# Tuning a nanobody against a DUF3127 protein

The surface this nanobody covers is mostly β-strand, with flexible-looking loops at its edges and a mix of exposed aromatic, acidic and basic side chains. It belongs to a bacterial DUF3127 domain-containing protein, and the sequence here may be just one domain of it.

Target: MEFSGKIIAVLSPKSGVGKATGNEWKAQEYVIESHEQYPKRMCFEVFGGDKIQQFNIQLNEEITVSFDIDARQWQDRWFNSIRAWKVERETTGGLSSPATNVTYTSTPQPSPTNTPEFTQGDANDDLPF

Starting nanobody: QVQLVESGGGSVQAGGSLRLSCAASGSTDYVYDYGWFRQAPGKEREGVAALSIFEDKLYYADSVKGRFTVSLDNAKNTVYLQMNSLKPEDTALYYCAAVRASGPGGLYVPSFNYWGQGTQVTVSA

Backbone model:
């Protein structure tokens, strides 16, 4: 599935070394807005420090996102996951020459929240939805 | 698609140890949780141990805490269950499971949509 438009938000990345797992991990969410007469917005995620760095998604970029959808059940609730696996940039976008040149040292910009709403404990955990 | 292949099951005397392995292959990017589940004859499938990469948490059933340890070798896409101090009540078919969507973690069977074939563990008194 593909979604084309402008990146209107770059949320705060989450990262860590799993104390319980010992694995490094990194995740980041973005919002893309379509150019249709009635614009649509899609919040999507990139999981993995290598993919986040490889995709290098910047605010205001014009991109096409290839993504997968899945859902996860917990009791009587369902949680969607929208995951990017490919990013394409076209010369038609006004952002085709972004600050990705040179010394932008920019990482995906921190966003206000890592939003743990996708992370809840099991039925016996203390975390509510 | 994620494919899961368990190995390491067998027979052992009570007090013994086994290590189960679960090799994950296919689209293992975006696996958020791995879990170990078991089913004894005549019983429902129950959660044993799970690891949530996104939550950075491990989950254990009360009956196995302190005896079992779940771990992940991300480079090999292999999940392990180290089972120590085995008891006859640990006798079951052990399944590896995975989920490729974010959400609440835990030992909740319906959350997992990718399953292995299972490996038998038999603990004799």
């Amino acid at each position: 599935m593909e979604f084309s438009g402008k990146i209107i938000a770059v949320l705060s990345p989450k990262s860590g070394v799993g104390k319980a797992t010992g694995n490094e991990w990194k995740a980041q969410e973005y919002v893309i807005e379509s150019h249709e007469q009635y614009p649509k917005r899609m919040c999507f995620e990139v999981f993995g420090g290598d993919k986040i760095q490889q995709f290098n998604i910047q605010l205001n970029e014009e991109i096409t996102v290839s993504f997968d959808i899945d859902a996860r059940q917990w009791q009587d609730r369902w949680f969607n996951s929208i995951r990017a696996w490919k990013v394409e940039r076209e010369t038609t976008g006004g952002l085709s020459s972004p600050a990705t040149n040179v010394t932008y040292t920019s990482t995906p910009q921190p966003s206000p929240t890592n939003t743990p709403e996708f992370t809840q404990g099991d039925a016996n955990d203390d975390l509510p939805f | 698609q994620v494919q899961l292949v368990e190995s390491g099951g067998g027979s052992v005397q009570a007090g013994g140890s086994l290590r189960l392995s679960c090799a994950a292959s296919g689209s293992t990017d975006y696996v958020y949780d791995y879990g170990w589940f078991r089913q004894a004859p005549g019983k429902e499938r129950e959660g044993v141990a799970a690891l949530s990469i996104f939550e950075d948490k491990l989950y254990y059933a009360d009956s196995v805490k302190g005896r079992f340890t779940v771990s992940l070798d991300n480079a090999k896409n292999t999940v392990y269950l180290q089972m120590n101090s085995l008891k006859p009540e640990d006798t079951a078919l052990y399944y590896c499971a995975a989920v490729r969507a974010s959400g609440p973690g835990g030992l909740y069977v319906p959350s997992f949509n990718y399953w292995g074939q299972g490996t038998q563990v038999t603990v004799s008194a």

Residues are numbered sequentially along each chain, without an antibody numbering scheme. Every structure and binding effect below is a model's prediction, presumably a reasonable guess, and none has been measured.

At the start, the nanobody's CDR1 lies near target E45, F47, K51 and R83. CDR2 reaches from F47 to the target's G18–A20 loop, and CDR3 runs along target D70–Q75. Each round makes one swap in the parent sequence, the best design up to that point.

## Round 1: F54R

Computed binding goes up with F54R. In CDR2, the phenylalanine rests against target A27 and F47. Arginine keeps the F47 contact, trades A27 for W25 and adds a salt bridge to target E45, while binder D56 draws closer to the target loop at A20.

Arginine's long stem can lie against aromatic rings while its tip reaches an acid, which probably suits this mixed patch. R54 joins the parent sequence.

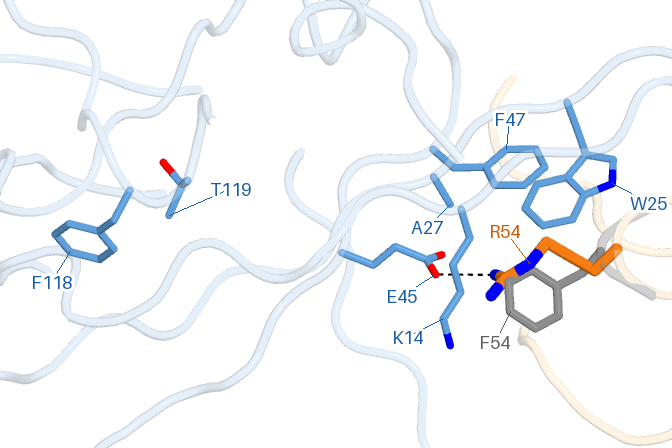
F54R beside target W25, E45 and F47, with the old side chain gray, the new one orange and target residues blue. Throughout, dashed lines are the polar contacts of just the one model drawn; the text goes by what most predictions agree on, which may be fewer bonds.

## Round 2: N113D

N113D is predicted to be severely damaging. The CDR3 asparagine hydrogen-bonds to target D70, and with aspartate the model finds no convincing way to dock the nanobody. Replacing a hydrogen-bond donor with a negative charge next to another acid likely causes repulsion. N113 stays.

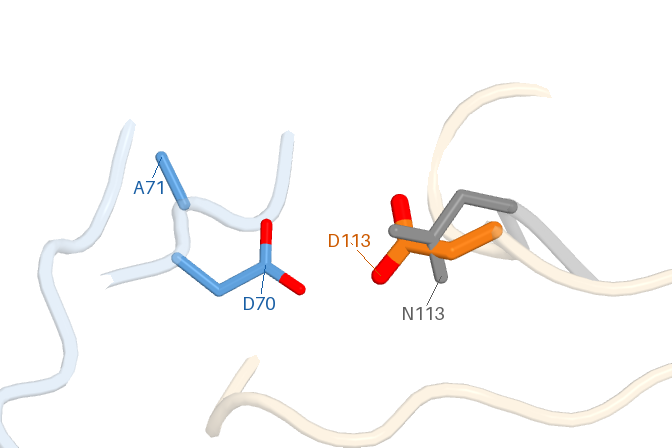
N113D near target D70 and A71, with the variant overlaid on the earlier pose.

## Round 3: N113F

The predicted effect of N113F is negative. Phenylalanine cannot hydrogen-bond to target D70 and finds no lasting contact of its own. Far away, binder D56 also loses contacts with target A20 and T21. The penalty is smaller than for aspartate, perhaps because a neutral ring forfeits the bond without adding repulsion. The parent sequence is unchanged.

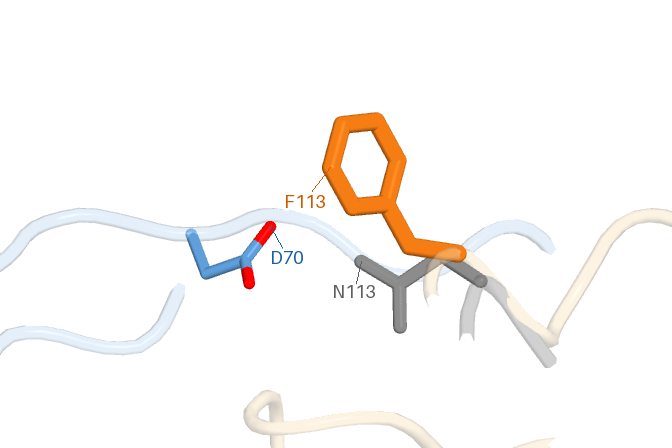
N113F beside target D70.

## Round 4: Y108E

Y108E is predicted to be tolerated, with no clear gain or loss. The CDR3 tyrosine lies across target Q73, W74 and Q75 and hydrogen-bonds to the Q75 backbone. Glutamate gives up the packing but keeps a bond to that backbone, and binder P110 settles against Q73. The ring's packing therefore seems dispensable, but with nothing gained, Y108 remains.

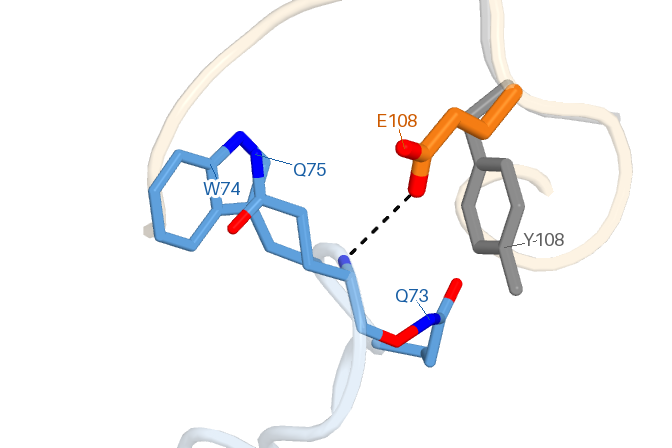
Y108E alongside target Q73, W74 and Q75.

## Round 5: V99F

Computed binding drops sharply with V99F. The CDR3 valine sits against target R72, whereas the phenylalanine variant has no reliable pose. A large ring may simply not fit where the compact valine does, and the swap is discarded.

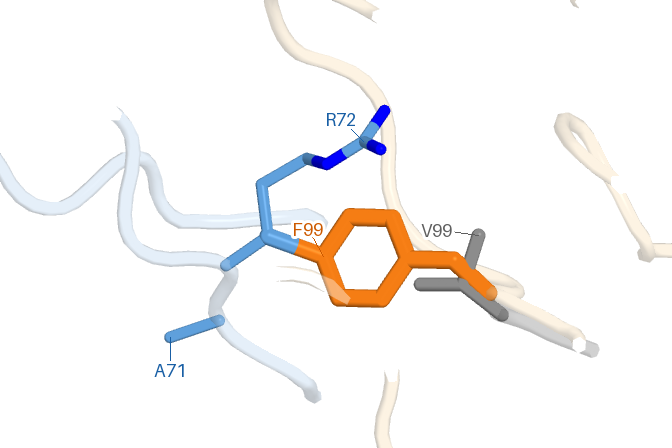
V99F near target A71 and R72.

## Round 6: R54I

R54I is predicted to be harmless, leaving binding about level. Isoleucine still touches target W25 and F47 but cannot form arginine's salt bridge to E45. In this parent sequence, hydrophobic contact appears to be enough, so the salt bridge may not be the whole explanation for round 1. R54 is retained.

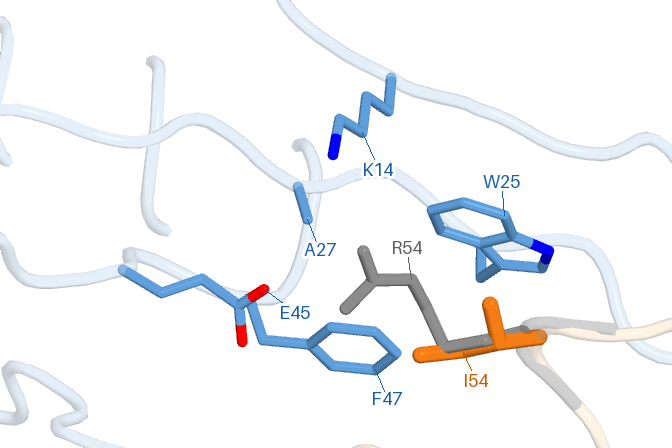
R54I among target W25, E45 and F47.

## Round 7: S102Y

S102Y is predicted to be advantageous. Serine and tyrosine make the same hydrogen bond from the CDR3 backbone to target S81. The ring adds no steady contact, and binder I53 loses a backbone bond to target W25, so the contacts do not explain the improvement. Y102 is carried forward.

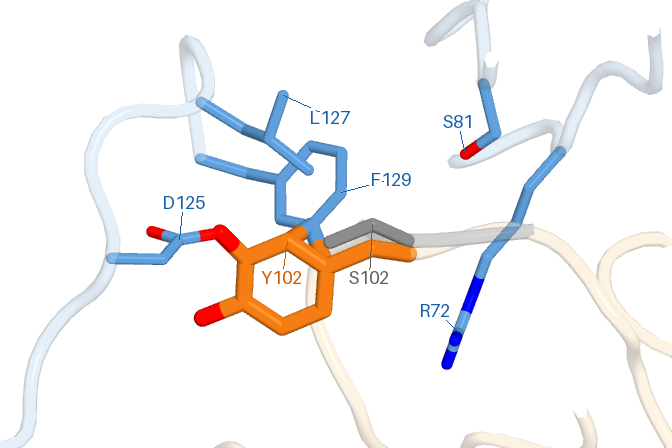
S102Y with target R72, S81 and F129.

## Round 8: P104I

The predicted effect of P104I is strongly negative. The CDR3 proline nestles against target W74 and F79, and its backbone hydrogen-bonds to R72. With isoleucine, the model cannot place the nanobody with confidence.

Proline both restrains a loop and stacks well on aromatic rings. Isoleucine is hydrophobic too, but probably supplies neither the same shape nor the same stiffness. P104 stays.

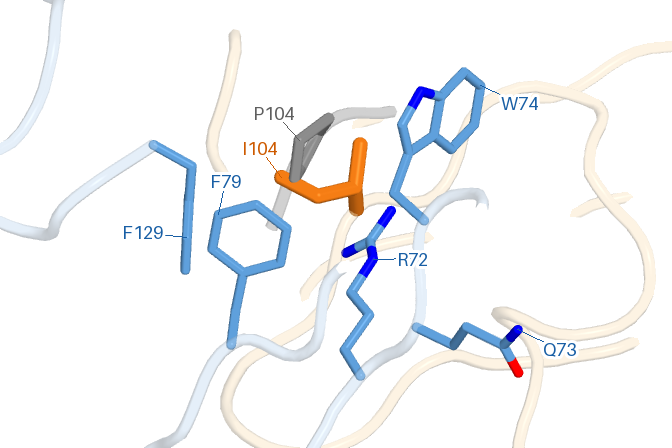
P104I near target R72, W74 and F79, with the variant overlaid on the earlier pose.

## Round 9: G103K

G103K is predicted to be very harmful. The glycine only grazes target R72, yet lysine leaves no dependable docked structure. It could crowd the site, bring a positive charge too near R72, or disturb a CDR3 turn that needs glycine's flexibility. This swap cannot separate those possibilities, and G103 is kept.

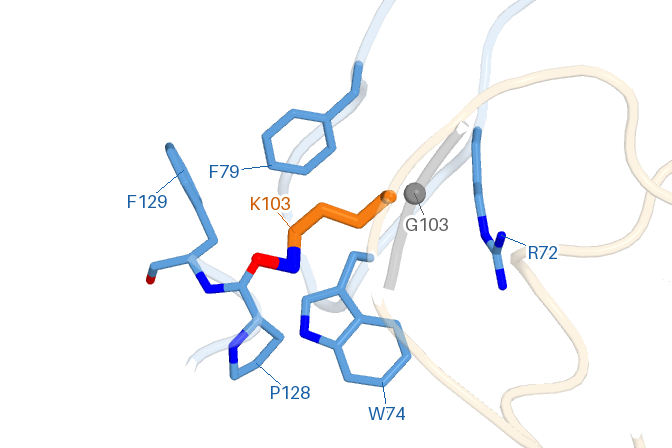
G103K near target R72, W74 and F79.

## Round 10: Y32Q

Y32Q is predicted to be helpful. The CDR1 tyrosine touches target F47 and hydrogen-bonds to E45, and glutamine keeps only the F47 contact. Other binder residues lose contacts too, including Y30's bond to the F47 backbone, and binder R54 ends up near the like charge of target R83.

These changes offer no obvious reason for a gain, though a slimmer side chain might ease crowding. Q32 enters the parent sequence.

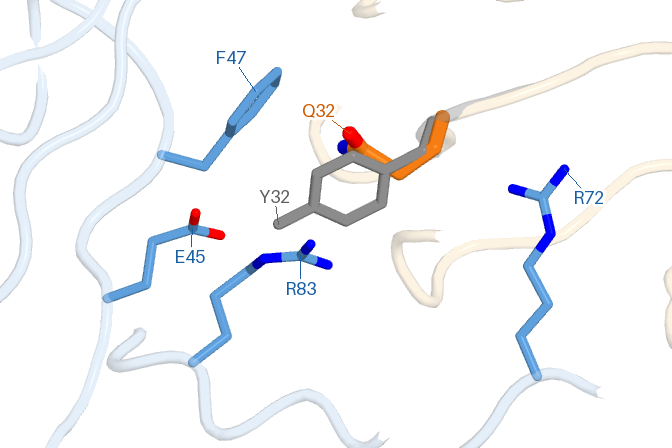
Y32Q beside target E45, F47 and R83.

## Round 11: Y108F

Computed binding falls steeply with Y108F. Removing only the hydroxyl from the tyrosine that covers target Q73–Q75 leaves the model without a trustworthy pose. Glutamate, tolerated here in round 4, lacks the ring but still bonds to the Q75 backbone. Although the parent sequence has changed since then, the pair suggests that the polar group matters more than the ring. Y108 stays.

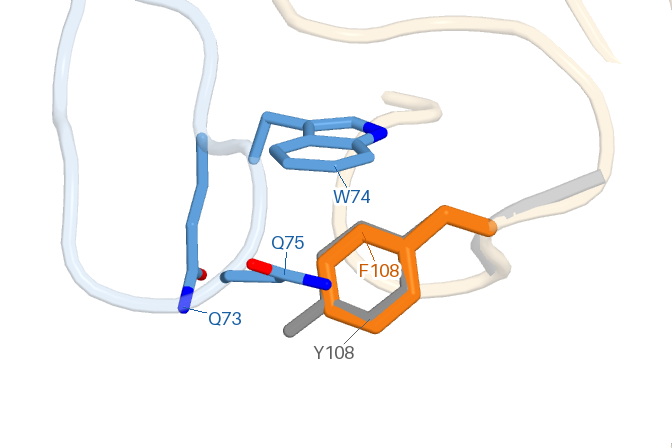
Y108F by target Q73, W74 and Q75, with the variant overlaid on the earlier pose.

## Round 12: D33P

D33P is predicted to be highly damaging. The CDR1 aspartate both touches target R72 and forms a salt bridge with it, while proline only touches it. Binder A101 also loses its backbone bond to R72, and new contacts from Y102 and G103 do not compensate. The missing charge is a likely cause, possibly along with backbone strain from proline. The swap is dropped.

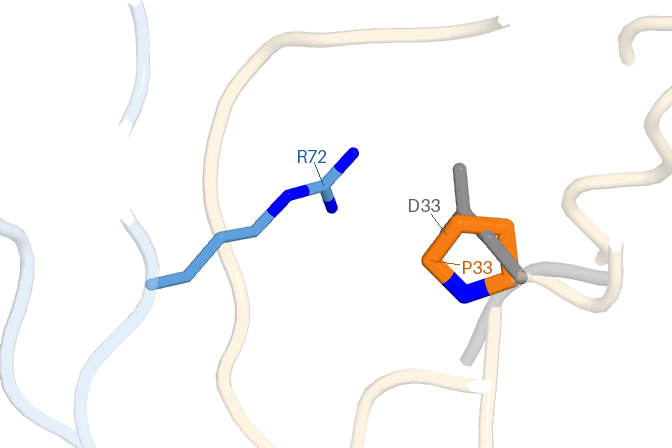
D33P beside target R72.

## Round 13: V99T

Computed binding goes down with V99T. Threonine is about the size of valine but makes only a glancing contact with target R72. New contacts elsewhere, such as binder Y30 with target K51, do not make up the difference. Together with V99F, this suggests that the position needs to be both compact and nonpolar. V99 remains.

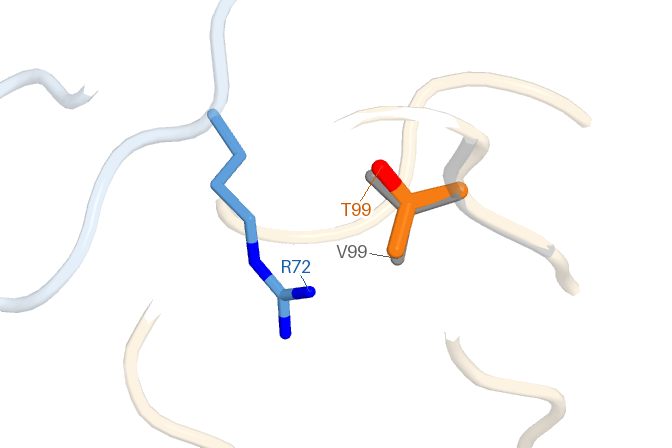
V99T beside target R72, with the old binder overlaid on the new pose.

## Round 14: R54I

Made in the current parent sequence, R54I is predicted to be strongly harmful. Isoleucine again keeps the contacts with target W25 and F47 and loses the E45 salt bridge. A backbone bond to W25 also disappears. Neither relief from the nearby positive charge of target R83 nor a new bond from binder Y102 to E45 offsets this.

Since round 6, where this swap was neutral, the nanobody has acquired S102Y and Y32Q. The latter removed a hydrogen bond to E45, which may have left the interface more dependent on R54. The arginine stays.

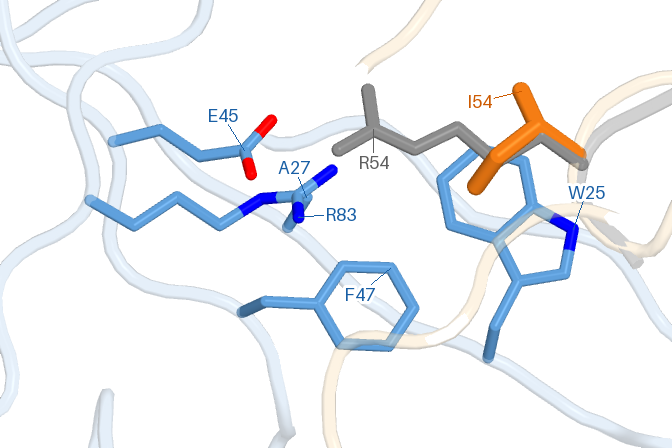
R54I among target W25, E45, F47 and R83.

## Round 15: D56T

D56T is predicted to be tolerated, with binding essentially unchanged. The CDR2 aspartate lies along target G18–A20 and hydrogen-bonds to K19, A20 and T21, mostly through their backbone. Threonine loses those bonds and rests against V17 and G18, while binder L58 picks up A20. This target loop seems to accept more than one arrangement. D56 is kept.

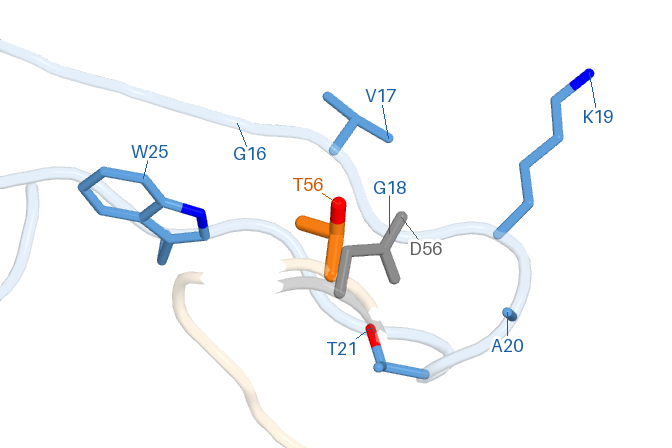
D56T along the target loop from V17 to T21.

## Round 16: D33E

The predicted effect of D33E is negative. Glutamate preserves the salt bridge to target R72 but loses aspartate's close packing against it. Proline did the reverse and fared worse still, so charge probably matters most here, with the shorter acid giving the better fit. D33 remains.

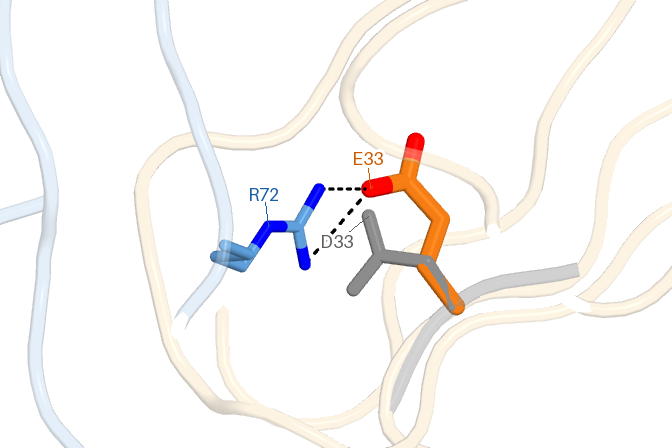
D33E beside target R72.

## Round 17: Y30D

Computed binding rises with Y30D. The CDR1 tyrosine touches target F47, K51 and R83, with a bond from its backbone to R83. Aspartate gives up K51, keeps the rest and adds a salt bridge to R83. Elsewhere, binder N113 regains its bond to target D70, and Y102 loses its bond to S81.

Target R83 has binder R54 and R100 close by, so an acid plausibly helps balance this cluster of positive charges. D30 is carried forward.

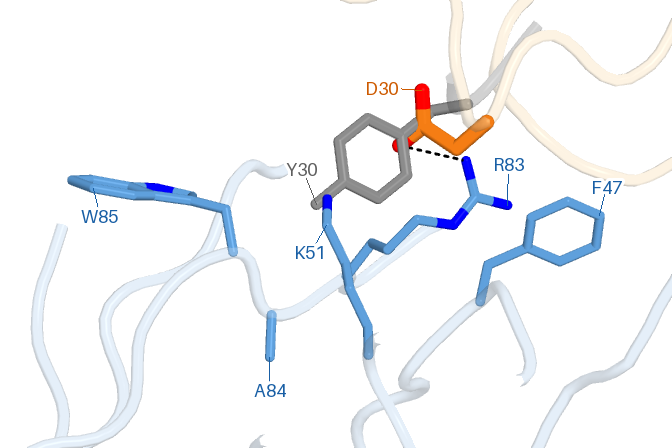
Y30D near target F47, K51 and R83.

## The final design

The best design combines Y30D, Y32Q, F54R and S102Y. It is predicted to bind far better than the starting nanobody, and its interface is modelled with confidence.

Final nanobody: QVQLVESGGGSVQAGGSLRLSCAASGSTDDVQDYGWFRQAPGKEREGVAALSIREDKLYYADSVKGRFTVSLDNAKNTVYLQMNSLKPEDTALYYCAAVRAYGPGGLYVPSFNYWGQGTQVTVSA

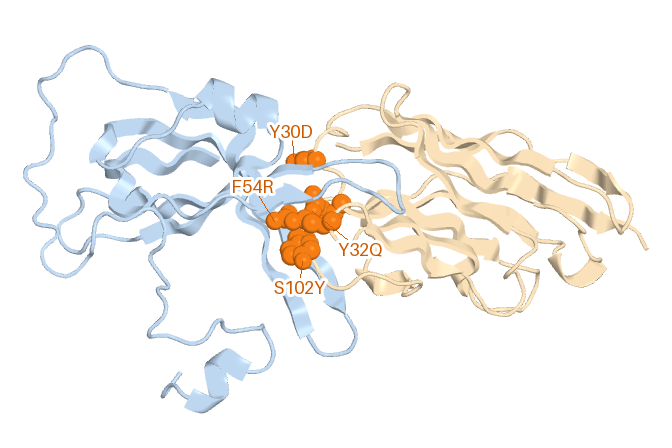
The final complex, with the target pale blue, the nanobody pale orange and the side chains that differ from the start as orange spheres.

## What this target wants from a binder

The predictions favor short acids facing the target's arginines: binder D33 at R72 and D30 at R83. Against target W25, F47 and E45, they favor arginine at binder position 54, which offers both packing and charge. Glutamine at 32 and tyrosine at 102 are also preferred, for reasons the contacts leave unclear.

Along target D70–F79, CDR3 appears to have little room for change. The models favor a compact nonpolar valine at 99, glycine at 103, proline at 104, a side chain at 108 that can bond to the Q75 backbone, and asparagine at 113 facing D70. Binder position 56, on the target's outer loop, looks more forgiving.

The predictions argue against an acid facing target D70, added bulk beside R72, and removing the polar tip at binder position 108. They also caution against assuming that a swap tolerated in one parent sequence will be tolerated in the next.